Scientist: The target is a DUF2442 domain-containing protein from Alphaproteobacteria: MHPDVITVDVLEGYALLLTFANGEKRIFSVEPYLDRGIFRELRDPAYFRSVRAISGFVSWPHEQDFSPDTLYLKSVPATLPKALP

The starting nanobody, numbered sequentially, is: QVQLQESGGGLVQSGGSLRLSCAASRNIVFFYERGWYRQAPGNQRELVASIAYDGDTNYVDSVKGRFTISRDIAENTVYLQMNSLNPEDTAVYYCKGLRLLIASLKDYWGKGTQVTVSS

The two are predicted to dock like this:
Amino acid sequence: MHPDVITVDVLEGYALLLTFANGEKRIFSVEPYLDRGIFRELRDPAYFRSVRAISGFVSWPHEQDFSPDTLYLKSVPATLPKALP
Amino acid sequence: QVQLQESGGGLVQSGGSLRLSCAASRNIVFFYERGWYRQAPGNQRELVASIAYDGDTNYVDSVKGRFTISRDIAENTVYLQMNSLNPEDTAVYYCKGLRLLIASLKDYWGKGTQVTVSS
């Protein structure tokens, strides 16, 4: 079980800055999902910004959501190690 | 799909200035980091300056105080202001974008723009 999402902040380019219950900050890209079913609605910038952290999930008003496990496993650390090229 | 295009290179006399621009083909693409690299003949491509999504910058020592990286988030464009140029700055300058994909990061490179500094 991965930690719950506590806060979500919108970044430019359909990315989300996530704070997890364990204190980790990670960046998740929504862009790869924008042509899939109900996620197409997220292309509207105003609607995209309506995202909220709810019960550990990230969710939009029309029931587009991502589980904390997905958000953790499919994201990258907000601050990468300096040893990366 | 995602393409980077440099502009602003050219020939300039020692002590002069140039401003490089690098635009992404799509304004809505998130880059974890943008940067400028350069390659002189016979050398490896090397970092000049970078800027992360949060605004944190990094410069190679030889350009500190002379070069400034900046960006326009809305236009998804990054700039390199180059002042007090000297012949050692002569190189092809490449922009780089580190794009976030699903759980991974991918490098995108421009085609390069020539900067030539005459003595």

Colleague: All structures and outcomes here are computed, and none is measured.

Scientist: What does the first trial, Tyr32Asn+Ile102Gln, do?

Colleague: It scores far below the starting design, our incumbent, and has no reliable pose. The binder's Tyr32, in CDR1, packs against target Ile27, Ala78 and Leu80 and hydrogen-bonds to the backbone of the latter two. Its Ile102, in CDR3, rests on target Pro32 and Lys74. Either polar replacement could cost hydrophobic packing.

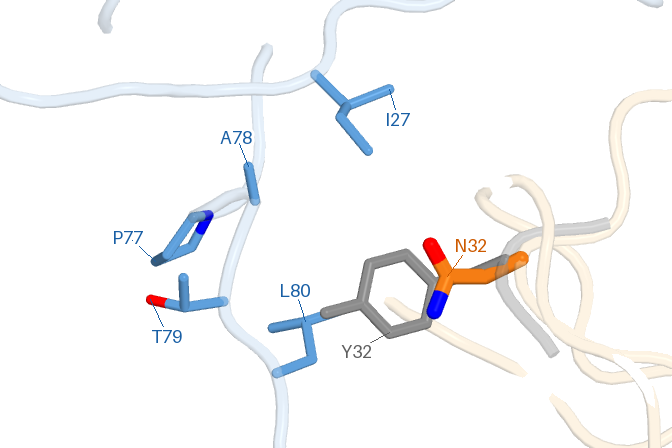
Tyr32Asn near target Ile27, Ala78 and Leu80, with the old side chain gray, the new one orange and target residues blue. Here and below, any dashes link polar atoms that lie close in one sampled model; the discussion ignores those that don't recur across predictions.

Scientist: And Tyr53Arg, in CDR2?

Colleague: Predicted affinity decreases sharply, and no convincing pose emerges. The binder's Tyr53 covers target strand residues Leu11 and Ile27 and hydrogen-bonds to the Ala78 backbone. A flexible, charged arginine probably suits that nonpolar patch poorly.

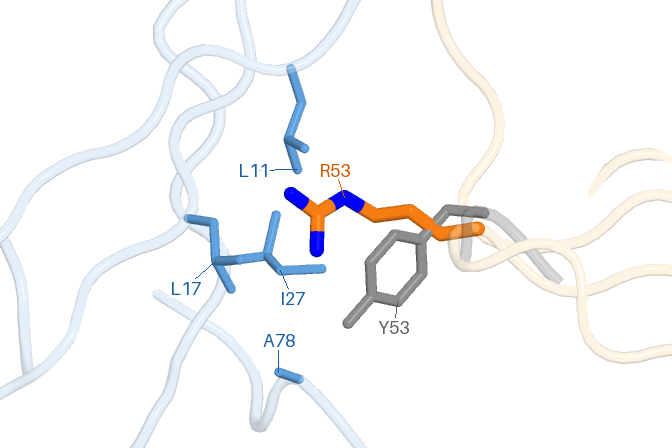
Tyr53Arg, laid onto the earlier pose, near target Leu11, Leu17, Ile27 and Ala78.

Scientist: What about Tyr53Ile+Leu100Val?

Colleague: That is far less likely to bind, by the model, and its placement is uncertain. Isoleucine cannot make Tyr53's hydrogen bond. Valine is shorter than the binder's Leu100, which lies across target Ile27, Ser29 and Val76 from CDR3. Either loss could matter.

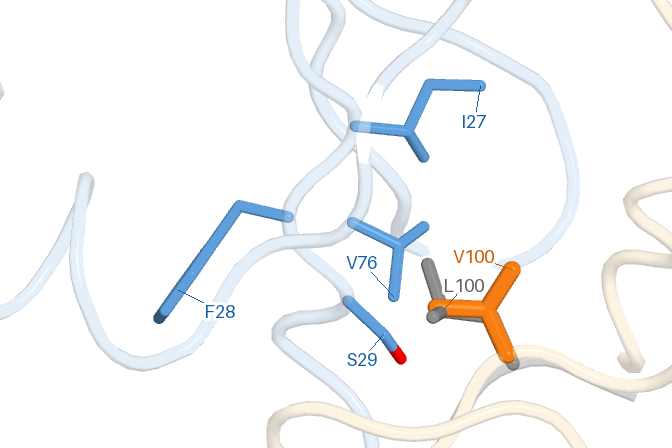
Leu100Val near target Ile27, Phe28, Ser29 and Val76.

Scientist: How does Leu100Met+Leu105Gly fare?

Colleague: It scores far below the incumbent, without a dependable pose. Methionine trades leucine's branched shape for a flexible chain, while glycine removes the CDR3 side chain touching target Leu80 and may loosen the loop. Their effects can't be separated.

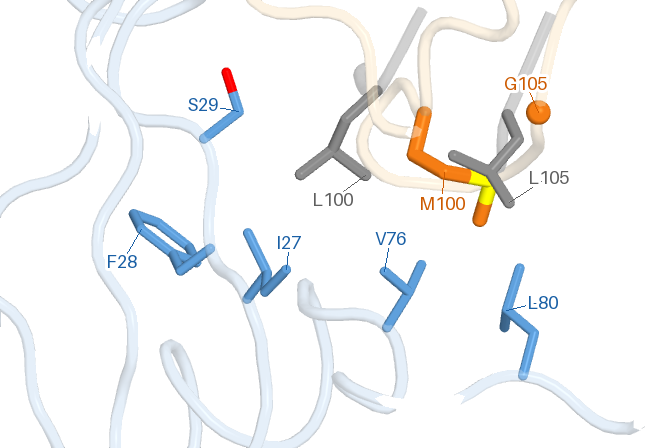
Leu100Met+Leu105Gly, laid onto the earlier pose, near target Ile27, Ser29, Val76 and Leu80.

Scientist: And Asp56Tyr+Leu100Tyr?

Colleague: Predicted affinity decreases steeply, and the model cannot settle on a complex. The binder's Asp56, in CDR2, only grazes target Lys82, whereas Leu100 is well packed. A ring at 100 may be too bulky, though the lost charge could also contribute.

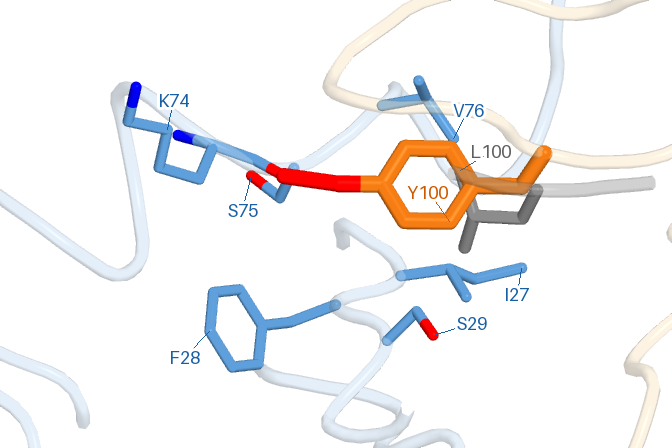
Leu100Tyr near target Ile27, Ser29 and Val76.

Scientist: What happens with Tyr32Ser?

Colleague: By the model, it is much less likely to bind, and this replacement alone leaves no trustworthy pose. Serine keeps a hydroxyl, but presumably can neither reach the target's Ala78 and Leu80 backbone nor replace the ring's packing.

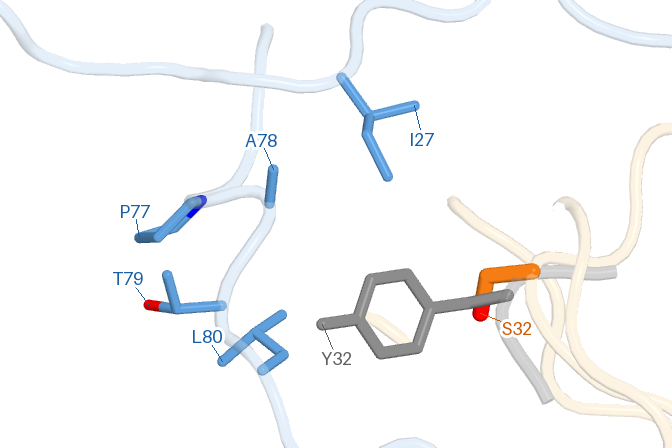
Tyr32Ser near target Ile27, Ala78 and Leu80.

Scientist: How about Tyr32Gln+Leu105Thr?

Colleague: The pair scores far below the incumbent, with its docking unresolved. Glutamine can hydrogen-bond but lacks an aromatic face, and threonine offers target Leu80 less nonpolar surface than leucine. Both neighbors of Leu80 change, so neither takes the blame alone.

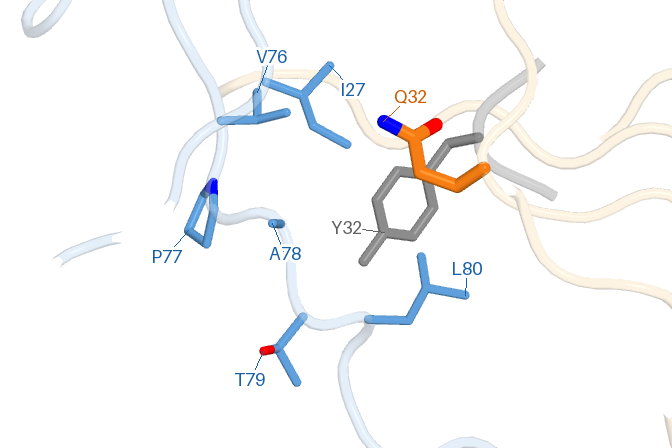
Tyr32Gln near target Ile27, Val76, Ala78 and Leu80.

Scientist: What does Ala103Ser do in CDR3?

Colleague: Predicted affinity decreases. Like alanine, serine packs on target Lys74, in a helix, and keeps a backbone-to-backbone hydrogen bond with it. The unchanged contacts don't explain the decline.

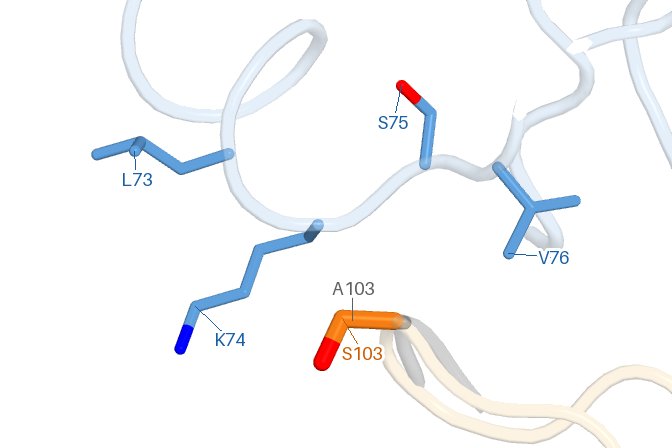
Ala103Ser near target Leu73, Lys74, Ser75 and Val76.

Scientist: And Ile28Val+Tyr32Val, both in CDR1?

Colleague: It is far less likely to bind, by the model, and yields no credible pose. The binder's Ile28 leans on target Tyr14, and valine trims it by one carbon. At 32, valine removes both ring and hydroxyl, which I suspect matters more, given Tyr32Ser.

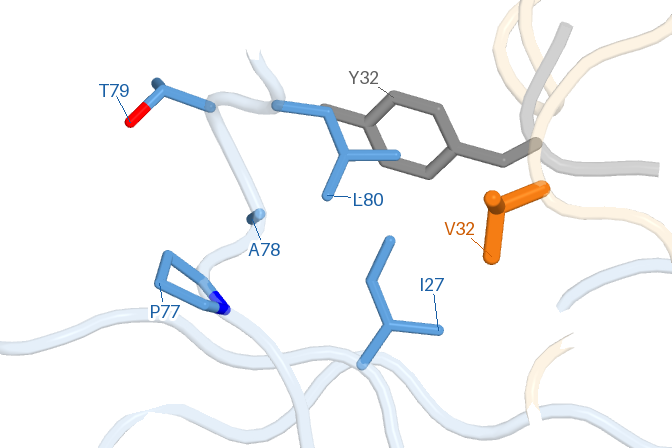
Tyr32Val near target Ile27, Ala78 and Leu80.

Scientist: What comes of Ile28Asn+Ala103Gly?

Colleague: It scores above the incumbent and takes its place. The binder's Asn28 still packs on target Tyr14. Gly103 gives up packing on target Lys74 but retains the backbone hydrogen bond, and the binder's Leu100 gains contact with target Phe28. Glycine may let CDR3 settle closer, but neither replacement is tested alone.

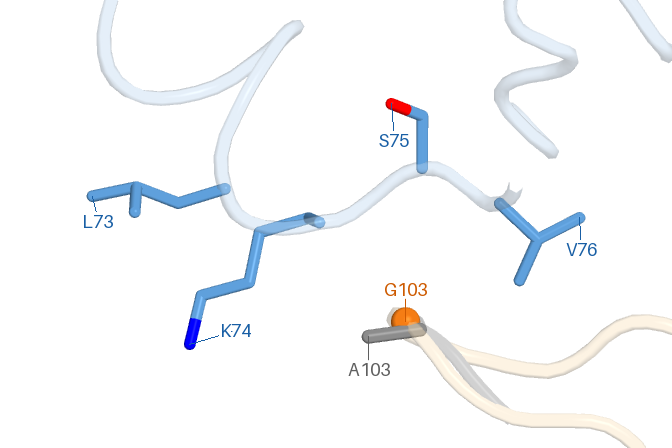
Ala103Gly near target Leu73, Lys74, Ser75 and Val76.

Scientist: From there, what about Gly103Asn?

Colleague: Predicted affinity decreases, so glycine stays. Asparagine keeps the backbone bond to target Lys74, packs against it and adds a hydrogen bond to the target's Leu73 backbone. The added contacts don't account for the result; perhaps a side chain here strains the loop or is costly to strip of water.

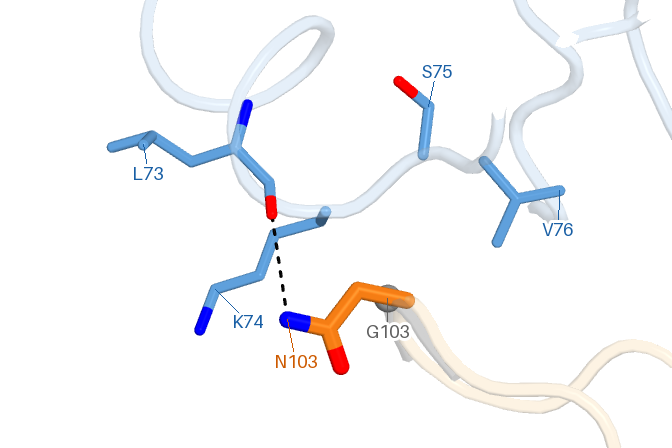
Gly103Asn near target Leu73, Lys74, Ser75 and Val76.

Scientist: And Tyr53Met+Asp56Trp?

Colleague: That scores far below the incumbent. Methionine touches only target Ile27, losing Leu11 and the Ala78 hydrogen bond. The binder's Asp56 forms a salt bridge with target Lys82 in this incumbent, and tryptophan merely packs there. Both losses plausibly contribute.

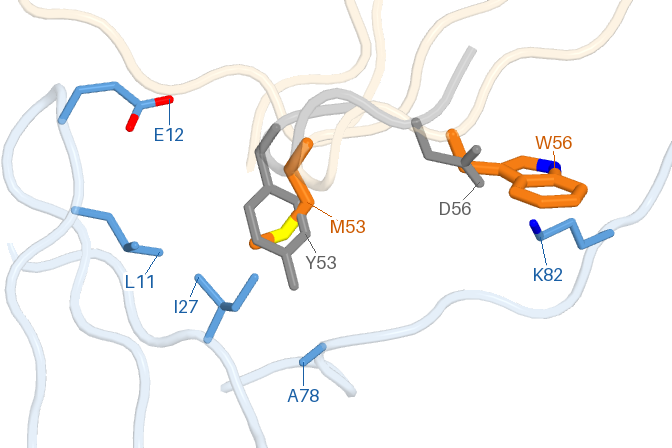
Tyr53Met+Asp56Trp near target Leu11, Ile27, Ala78 and Lys82.

Scientist: How does Tyr53Trp fare?

Colleague: It is more likely to bind, by the model, and becomes the incumbent. Tryptophan preserves the packing on target Leu11 and Ile27 and the Ala78 backbone bond, while adding packing on Leu17 and Ala78. The binder's Ile102 also gains target Tyr33. The larger ring seems to fill the patch better while still supplying a hydrogen-bond donor.

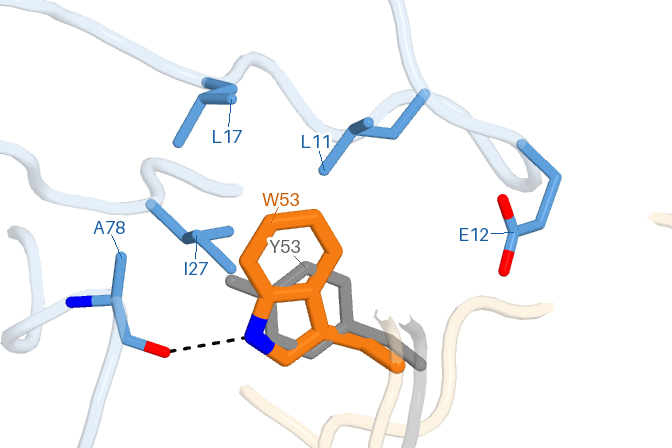
Tyr53Trp near target Leu11, Leu17, Ile27 and Ala78.

Scientist: What about Leu100Val+Gly103Thr?

Colleague: Predicted affinity decreases. Valine keeps target Ser29 and Val76 but no longer reaches Ile27 or Phe28. Threonine packs on target Lys74 without the backbone bond, and the binder's Ile102 loses target Pro32 and Tyr33. A new hydrogen bond from binder Asn28 to the target's Gly13 backbone apparently cannot offset the looser CDR3.

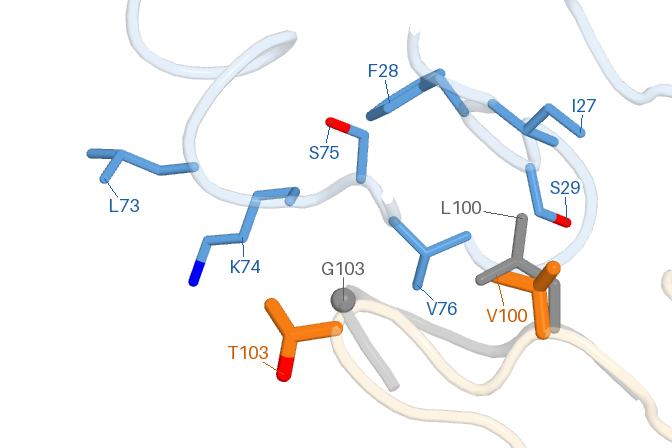
Leu100Val+Gly103Thr near target Ile27, Phe28, Ser29, Lys74 and Val76.

Scientist: And Tyr32Thr?

Colleague: It scores far below the incumbent. The binder's Tyr32 now packs on target Ile27, Val76, Ala78 and Leu80, and hydrogen-bonds to the backbone of Pro77, Ala78 and Leu80. Threonine holds no lasting contact with the target, probably because it is too short.

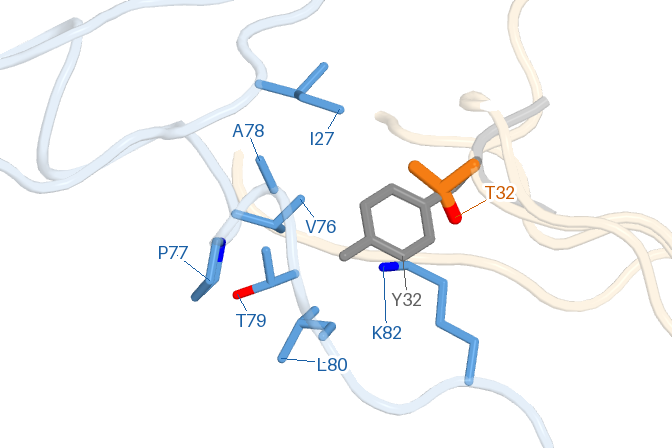
Tyr32Thr near target Ile27, Val76, Pro77, Ala78 and Leu80.

Scientist: What does Tyr32Trp+Leu101Gln do?

Colleague: By the model, it is less likely to bind. Tryptophan packs on target Ala78, Thr79 and Leu80, but loses Ile27 and Val76 and keeps only the hydrogen bond to Pro77. In CDR3, the binder's Leu101 just brushes target Ser29, Pro32 and Lys74, and glutamine brushes only Ser29 and Lys74. The altered ring looks the likelier cause, though it isn't isolated.

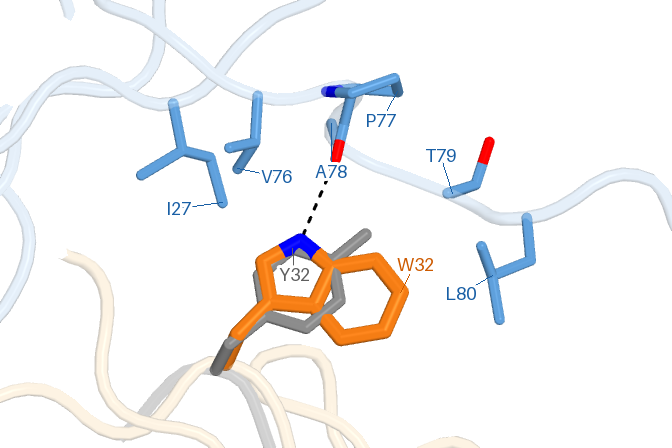
Tyr32Trp near target Ile27, Val76, Pro77, Ala78, Thr79 and Leu80.

Scientist: Which design is best overall?

Colleague: The one carrying Ile28Asn+Tyr53Trp+Ala103Gly. It scores far above the start and has a confidently predicted interface. Its sequence is: QVQLQESGGGLVQSGGSLRLSCAASRNNVFFYERGWYRQAPGNQRELVASIAWDGDTNYVDSVKGRFTISRDIAENTVYLQMNSLNPEDTAVYYCKGLRLLIGSLKDYWGKGTQVTVSS

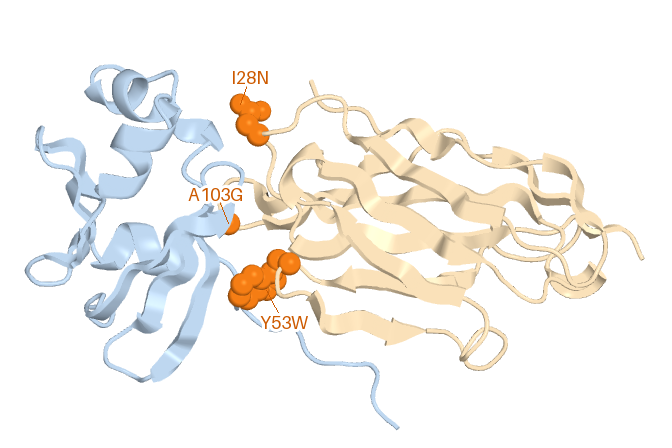
The final complex, with the target pale blue, the binder pale orange and side chains that differ from the start as orange spheres.

Scientist: So what does this target want from a binder?

Colleague: The predictions favor two aromatic residues that both pack and hydrogen-bond to backbone: binder Tyr32 against the target's loop from Val76 to Leu80, and Trp53 across target Leu11, Leu17, Ile27 and Ala78. In CDR3, they favor glycine at 103, whose backbone bonds to target Lys74. They also support keeping the hydrophobic Leu100, Ile102 and Leu105, although those change only in pairs, and Asn28 fits beside target Tyr14.

The binder's Phe30 covers target Leu11 and Ile27, its framework Ile73 touches target Glu12, and its Arg26 and Arg99 form salt bridges with target Glu31, but no trial tests these. The predictions argue against nonaromatic residues at binder positions 32 and 53, and against polar side chains at 103, even one that adds contacts.